Shaping a nanobody against an excisionase family protein

The target was an excisionase family DNA binding protein from Micrococcales, or possibly one domain of it: MPKTDPSVPFELDRLRAYSFAEVADRLGVSLKTVRRMVDSGDLKAFRPHTSGRTIRISETALRNLFDATN

The starting binder was a nanobody: EVQVVESGGGLVQPGGSLRLSCAASGFTFSLRTTQVAWYRQAPGNQHERVAIIITKRIRLYPDSVKGRFTISRDNAKNTGYLQMNSLKSEDTAVYYCARIVISLPSGPRYRYWGQGTQVTVSS

Here is the predicted structure of the unmutated complex.
């Protein structure tokens, strides 16, 4: 069952994980740039599954790019 | 209403320097959720992005200007800057500043453009 209600999308969106491609699109940069940001530690990434090869970027990590730019 | 105004263009000899300014007003968004970019267009060419601040700490440049151009911003003055050094005739163009608002978690990116400022590099 979906845990989201269309009338309250932002609460679950704060738990959302993004692919590198989705982040690249949101920031208007290349996939290579996103990978470089992750490698340098400017953007935190994680593996949602211990045995998986998939790497994701959390909503929190993405928002921190902007909140930390003071 | 959002306004973006570029200034600082002019005529300069090859090897010279210019500093462009990008003043903005009328934003209802936090400056921390915007990007600043500079584009240029020479006659007969398409627009080329020559600098962008993605975040305060991350700045990107194409190879054509890397090492010569530096983008910066002053959030207190709501102003972006483009420092252009070692200018070449190929840099002659109208330069435009864009302020880019990003919607999170999803949504479009909105760009607000200025009128442009002419940069001419000629001996």
């Amino acid at each position: 069952m979906p845990k989201t209600d269309p009338s309250v999308p932002f609460e679950l969106d704060r738990l959302r994980a993004y692919s590198f491609a989705e982040v690249a699109d949101r920031l208007g940069v290349s996939l290579k740039t996103v990978r470089r940001m992750v490698d340098s530690g400017d953007l935190k990434a994680f593996r949602p599954h211990t045995s998986g090869r998939t790497i994701r970027i959390s909503e929190t990590a993405l928002r921190n790019l902007f909140d930390a730019t003071n | 209403e959002v306004q973006v105004v570029e200034s600082g263009g002019g005529l300069v000899q090859p090897g010279g320097s210019l500093r462009l300014s990008c003043a903005a007003s009328g934003f209802t968004f936090s400056l921390r959720t915007t990007q600043v970019a500079w584009y240029r267009q020479a006659p007969g060419n398409q627009h080329e992005r020559v600098a962008i601040i993605i975040t305060k700490r991350i700045r990107l440049y194409p190879d054509s200007v890397k090492g010569r151009f530096t983008i910066s911003r002053d959030n207190a003055k709501n102003t972006g800057y483009l420092q252009m050094n070692s200018l070449k005739s190929e840099d002659t163009a109208v330069y435009y500043c864009a302020r880019i608002v990003i919607s999170l978690p999803s949504g479009p990116r909105y760009r607000y453009w200025g009128q442009g400022t002419q940069v001419t590099v000629s001996s």

The site was largely helical. It offered hydrophobic side chains such as Leu27, Val29, Met37, Leu62, Leu65 and Phe66, mixed with charged ones such as Arg26, Asp42, Glu59 and Arg63. Residues are numbered sequentially along each chain, without an antibody scheme, and CDR1, CDR2 and CDR3 are the nanobody's three binding loops.

All structures and outcomes here come from computation, and none from measurement. Each step made one or two swaps in the incumbent, the best design up to that point. The first incumbent had no reliable predicted placement on the target, so its residues had no contacts that could be trusted.

Step 1 made Arg32→Trp/Lys56→Tyr, exchanging positive charges in CDR1 and CDR2 for aromatic rings. The pair was predicted to be harmless but no help, and was dropped. Rings can bury a lot of surface, yet these gave the binder no definite place to sit.

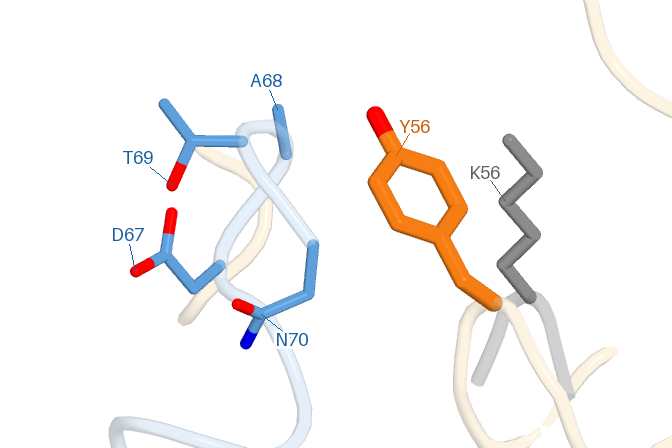
Lys56→Tyr, with the old side chain in gray, the new one in orange, and target Asp67, Ala68, Thr69 and Asn70 in blue. Here and below, any dashes link polar atoms that lie close in one sampled model; only those that persist from model to model count as bonds in the text.

Step 2 tried Arg57→Glu/Arg109→Gln, reversing a charge in CDR2 and removing one in CDR3. The variant ranked lower than the start. Its placement was also uncertain, so contacts could not explain the loss.

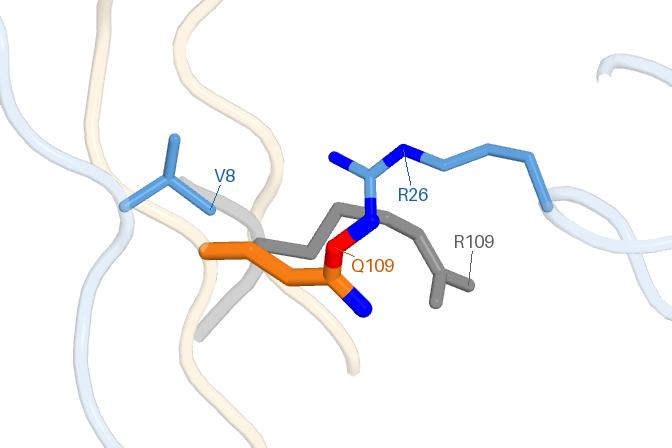
Arg109→Gln near target Val8 and Arg26, with the old binder laid onto the new pose.

Step 3, Arg32→Lys/Lys56→Leu, kept the CDR1 charge and made the CDR2 side chain hydrophobic. It came out about level in the prediction and was not kept. The new Leu56 did rest against target Ala68, while binder Lys32 found no lasting partner.

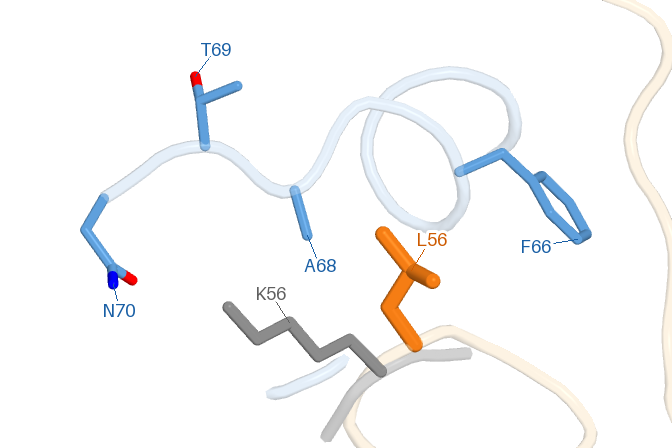
Lys56→Leu with target Phe66, Ala68, Thr69 and Asn70.

Step 4 put an imidazole ring and an acid into CDR3 with Pro105→His/Ser106→Asp. The ranking hardly moved, and the start remained the incumbent. How the variant met the target was unresolved.

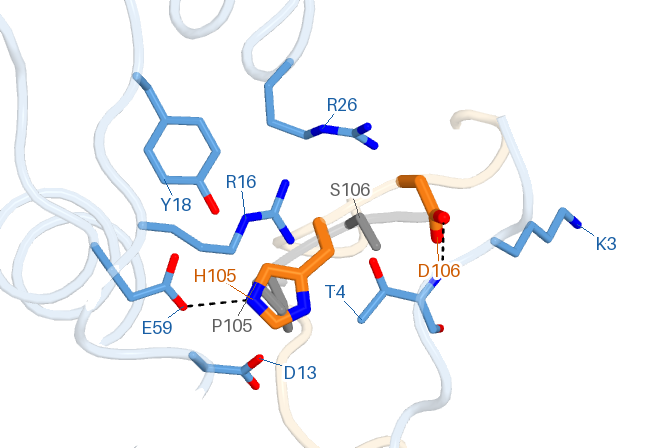
Pro105→His/Ser106→Asp among target residues including Arg16, Tyr18, Arg26 and Glu59.

Step 5, Gln35→Trp/Lys56→Trp, replaced polar side chains in CDR1 and CDR2 with the bulkiest aromatic. This was predicted to be harmful. With no dependable pose, the loss could not be traced to either ring.

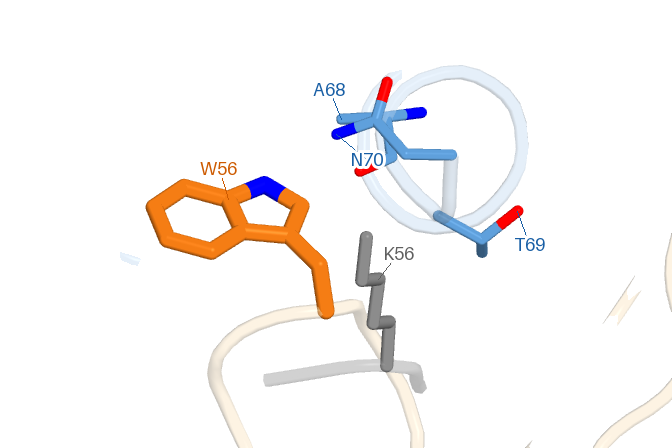
Lys56→Trp beside target Ala68, Thr69 and Asn70.

Step 6 made Ile54→Gln/Arg57→Lys in CDR2, turning a hydrophobic residue polar and trading one base for another. Predicted binding was essentially unchanged, the placement stayed in doubt, and neither swap was retained.

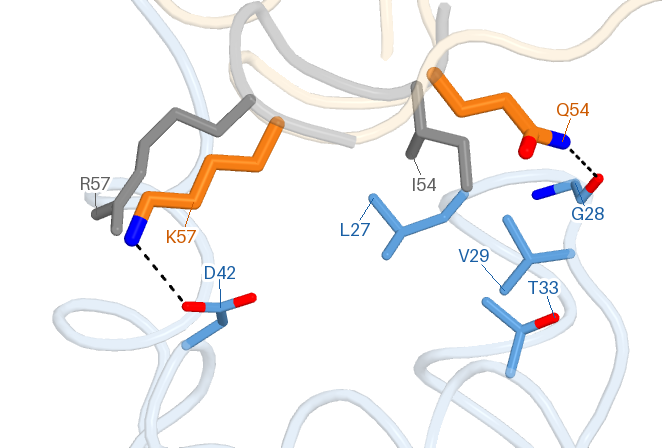
Ile54→Gln/Arg57→Lys with target Leu27, Gly28, Val29, Thr33 and Asp42.

Step 7 reversed a single CDR3 charge with Arg109→Asp. It was predicted to be harmless, though it earned no place in the incumbent. Because the binder still lacked a settled position, this said little about what a formed interface would tolerate.

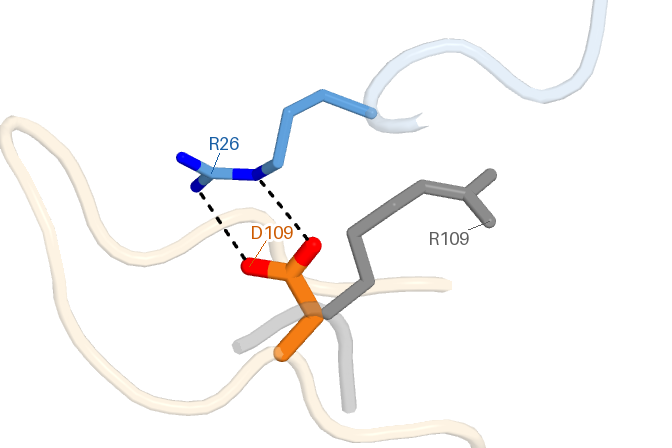
Arg109→Asp near target Arg26, with the old binder laid onto the new pose.

Step 8 was Thr33→Met, replacing a short polar CDR1 residue, with no known partner, by a longer hydrophobic one. The swap was predicted to strengthen binding, and the variant became the incumbent. The binder now had a defined pose, with Met33 lying against target Arg63 and Phe66. Methionine is flexible and fits well against aromatic rings and the carbon stem of arginine, so it probably reached a surface that threonine could not. As the only swap, it can take the credit.

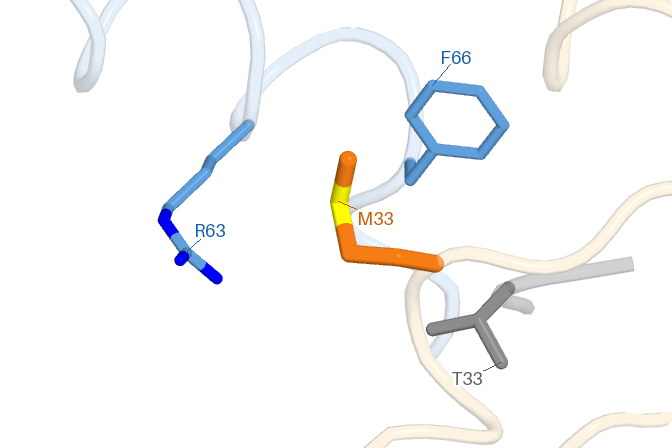
Thr33→Met beside target Arg63 and Phe66.

Step 9 combined Leu60→Val/Arg111→His, in CDR2 and CDR3, where neither old residue touched the target consistently. The pair came out ahead in the prediction and was carried forward with Met33. Val60 just grazed target Val29 and Thr33, while binder His111 had no regular contact. Binder Lys56 meanwhile lost its hydrogen bonds to the backbone of target Asn64 and Leu65, and its packing on the latter. The smaller valine may have let CDR2 settle differently, but the contacts do not clearly explain the gain.

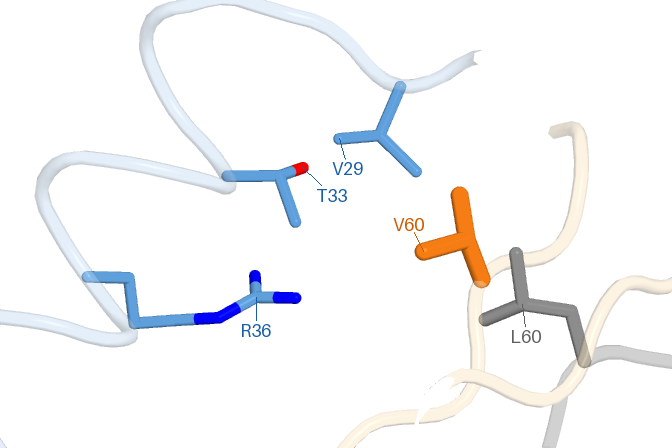
Leu60→Val with target Val29, Thr33 and Arg36.

Step 10 tried Pro105→Asn/Arg109→Glu in CDR3. The proline had rested on target Arg16 and Tyr18, and the arginine had leaned on target Arg26 while hydrogen bonding to the backbone there and at Leu27. The pair was predicted to weaken binding greatly and was discarded. No reliable pose survived. Glutamate cannot donate hydrogen bonds as arginine does, and asparagine lacks proline's rigid ring, so either could have been responsible. Both positions had tolerated other swaps earlier, but before there was a clear interface to lose.

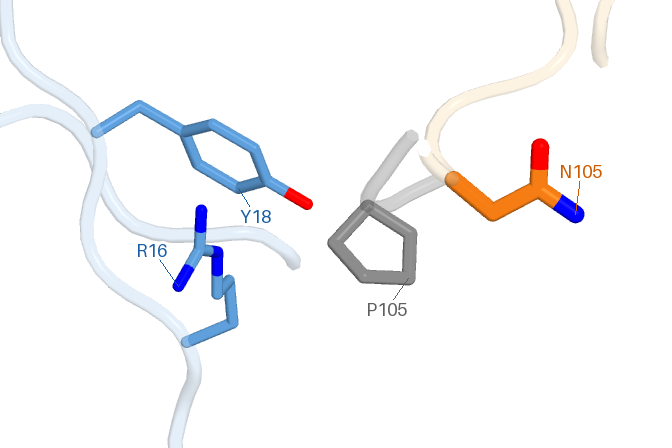
Pro105→Asn near target Arg16 and Tyr18, with the variant laid onto the earlier design's pose.

Step 11 made Lys56→Pro/Ile102→Val. The CDR2 lysine had only brushed target Asn70, while the CDR3 isoleucine sat against target Phe66. The variant ranked higher and took over as incumbent. Pro56 now packed against target Thr69, and the valine preserved the Phe66 contact with a smaller side chain. Replacing a mobile, little-used lysine with a compact ring may have steadied CDR2, although the valine's share of the gain is unknown.

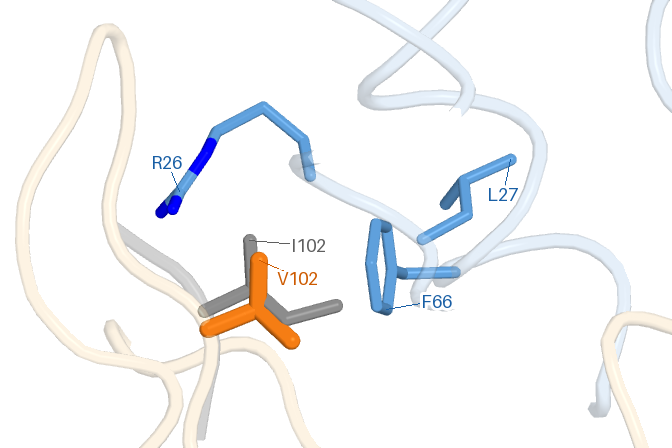
Ile102→Val with target Arg26, Leu27 and Phe66.

Step 12, Pro56→Leu/Pro108→Glu, replaced the proline on target Thr69 and a CDR3 proline that lightly touched target Arg26. It came out far behind in the prediction. Leu56 met target Ala68 instead, and binder Glu108 held no contact. The binder made new links, including a salt bridge from its Arg32 to target Asp67, but its Ser103 and Gly107 lost their backbone hydrogen bonds to target Arg26. Removing two prolines may have loosened loop shapes that mattered more than the added contacts.

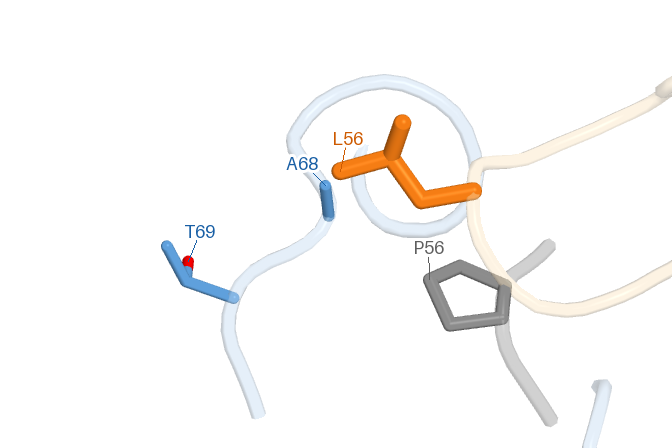
Pro56→Leu beside target Ala68 and Thr69.

Step 13 was Ile52→Val, at a CDR2 residue that only skimmed target Leu27. It was predicted to diminish binding sharply and was rejected. The valine, shorter by one carbon, no longer reached the target reliably. So faint a contact hardly explains so large a loss, and the isoleucine may also have supported the neighbouring binder loops.

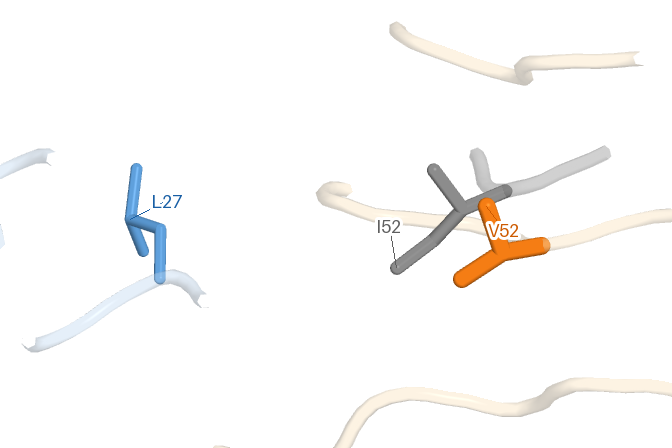
Ile52→Val next to target Leu27.

Step 14 paired Ile54→Pro/Gly107→Lys. The CDR2 isoleucine had lain against target Val29, and the CDR3 glycine had hydrogen bonded through its backbone to target Arg26. The variant ranked lower. Proline kept the Val29 contact, but lysine made no steady one, and binder Leu104 and Pro105 came away from target Arg26 and Tyr18, respectively. A side chain at position 107 may have disturbed CDR3, though the new proline could also have strained CDR2.

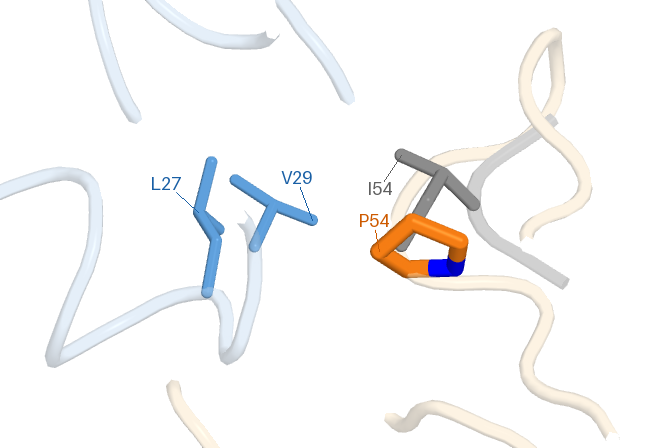
Ile54→Pro near target Leu27 and Val29, with the old binder laid onto the new pose.

Step 15 made Leu104→Ile/Pro105→Ser in CDR3. The leucine had nestled among target Arg26, Glu59, Leu62 and Arg63, with the proline on target Arg16 and Tyr18. The pair was predicted to be very harmful. Isoleucine kept most of those neighbours, added target Tyr18 and met Arg26 through a backbone hydrogen bond, but serine made only glancing contacts. Binder Ser103 and Gly107 again lost their bonds to target Arg26, suggesting that the loop no longer lay as before.

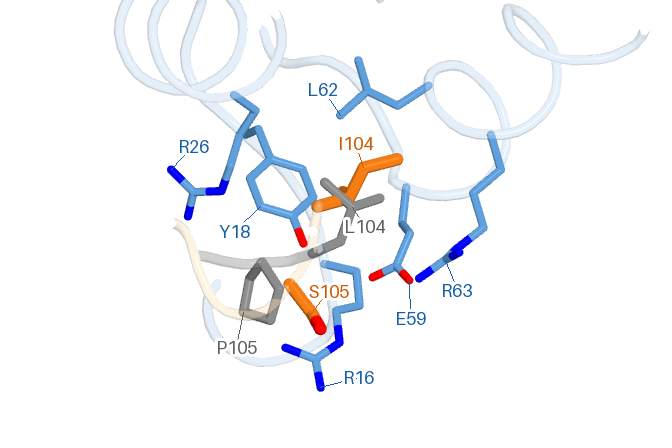
Leu104→Ile/Pro105→Ser with target Arg16, Tyr18, Arg26, Glu59, Leu62 and Arg63.

Step 16, Val60→Asn/Gly107→Gln, changed the valine that grazed target Val29 and Thr33 and the glycine bonded to target Arg26. It was predicted to weaken binding, so the incumbent stood. The binder shifted, leaving its Asn60 without a regular partner and its Gln107 just reaching target Pro6. Binder Arg49 also lost its hydrogen bond to the backbone of target Gly28. This fitted a need for glycine at position 107, without ruling out harm from the asparagine.

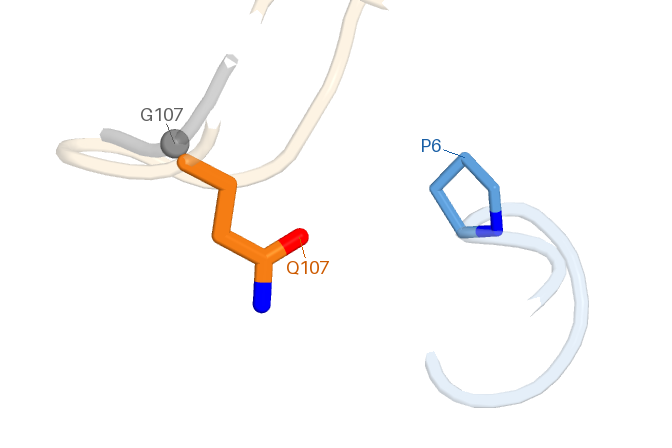
Gly107→Gln near target Pro6, with the old binder laid onto the new pose.

Step 17 tried Ile58→Val/Ser103→Glu. The CDR2 isoleucine had packed against target Met37 and Asp42, and the CDR3 serine had a backbone hydrogen bond to target Arg26. The pair was predicted to be harmless, but brought no gain and was not kept. Both new residues reproduced the old contacts. A bond made by the backbone can survive a new side chain, provided the loop keeps its shape.

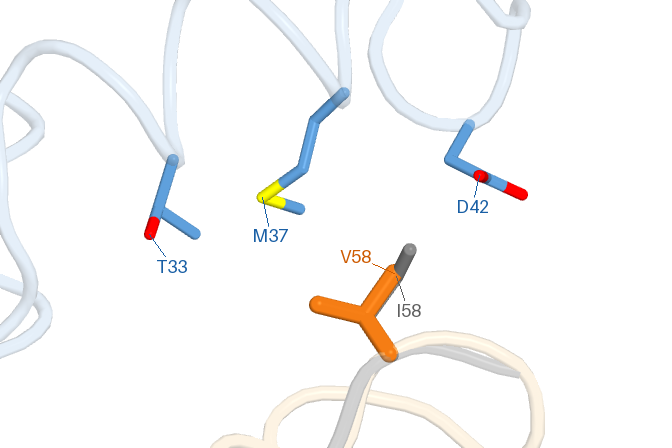
Ile58→Val with target Thr33, Met37 and Asp42.

Step 18 made Thr34→Met/Gly107→Glu, replacing a CDR1 threonine at the edge of target Phe66 and the glycine bonded to target Arg26. The variant ranked far lower. The pose moved, the new methionine only brushed target Asn70, and the glutamate found no stable partner. Binder Thr55, Ile58 and Leu104 lost their packing on target Leu65, Asp42 and Arg26, respectively. Positive, neutral and negative replacements for Gly107 had all lost its bond, which points to size or backbone shape more than charge.

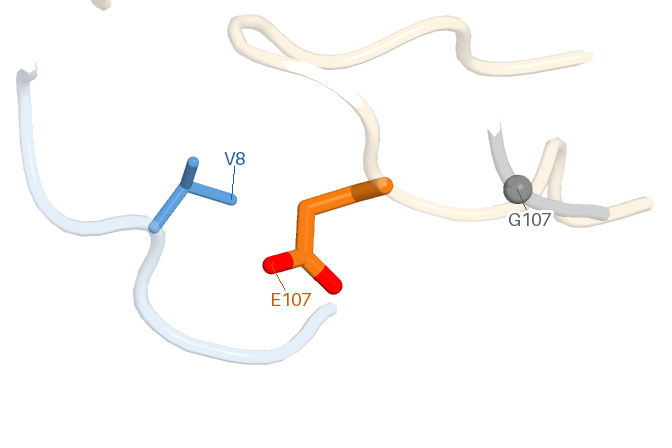
Gly107→Glu near target Val8, with the old binder laid onto the new pose.

Step 19 made Leu104→Ile alone, at the leucine surrounded by target Arg26, Glu59, Leu62 and Arg63. It came out behind in the prediction. Isoleucine kept the other three partners but lost Arg26. The two side chains are the same size, so branching closer to the backbone probably spoiled the fit. The loss was smaller than in step 15, suggesting that Pro105→Ser had added to the damage there.

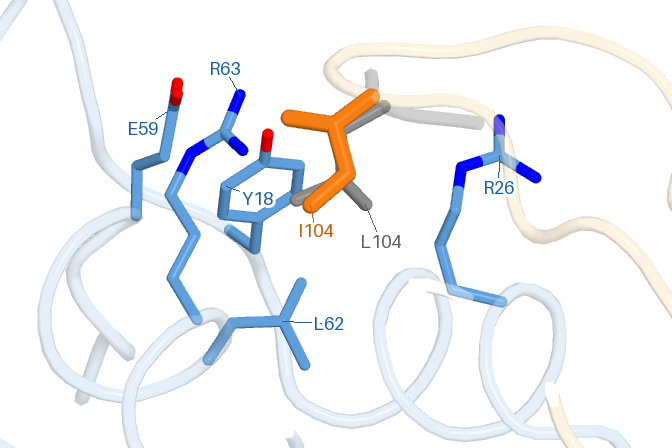
Leu104→Ile with target Tyr18, Arg26, Glu59, Leu62 and Arg63.

The best design overall was the incumbent from step 11, carrying Thr33→Met/Lys56→Pro/Leu60→Val/Ile102→Val/Arg111→His. It ranked far higher than the start, although its interface was predicted with only moderate confidence.

Its sequence was: EVQVVESGGGLVQPGGSLRLSCAASGFTFSLRMTQVAWYRQAPGNQHERVAIIITPRIRVYPDSVKGRFTISRDNAKNTGYLQMNSLKSEDTAVYYCARIVVSLPSGPRYHYWGQGTQVTVSS

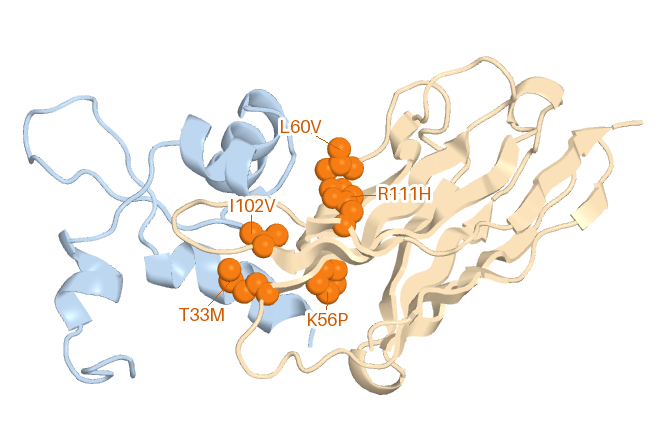
The final complex, with the target in pale blue, the binder in pale orange, and side chains that differ from the start as orange spheres.

The predictions favor a binder that covers target Phe66 and its helix with hydrophobic side chains. The clearest case is a long, flexible methionine at binder position 33, the only swap that helped on its own. Binder Val102 and Gln35 share that ring, and Gln35 also bonds to the backbone of target Leu27. Nearby, binder Thr55 and a compact Pro56 cover target Leu65 and Thr69. Elsewhere in CDR2, hydrophobic residues at 54 and 58 meet target Val29 and Met37, and a positive Arg57 pairs with target Asp42.

They also favor a CDR3 shaped around target Arg26. That means backbone hydrogen bonds from binder positions 103 and 107, leucine at 104, proline at 105 against target Arg16 and Tyr18, and arginine at 109 bonding to the target backbone. They argue most directly against shortening binder Ile52 or changing the branching of Leu104. On the weaker evidence of paired swaps, they also discourage giving Gly107 a large side chain, reversing the charge of Arg109 once it is engaged, or removing the prolines at 56, 105 and 108.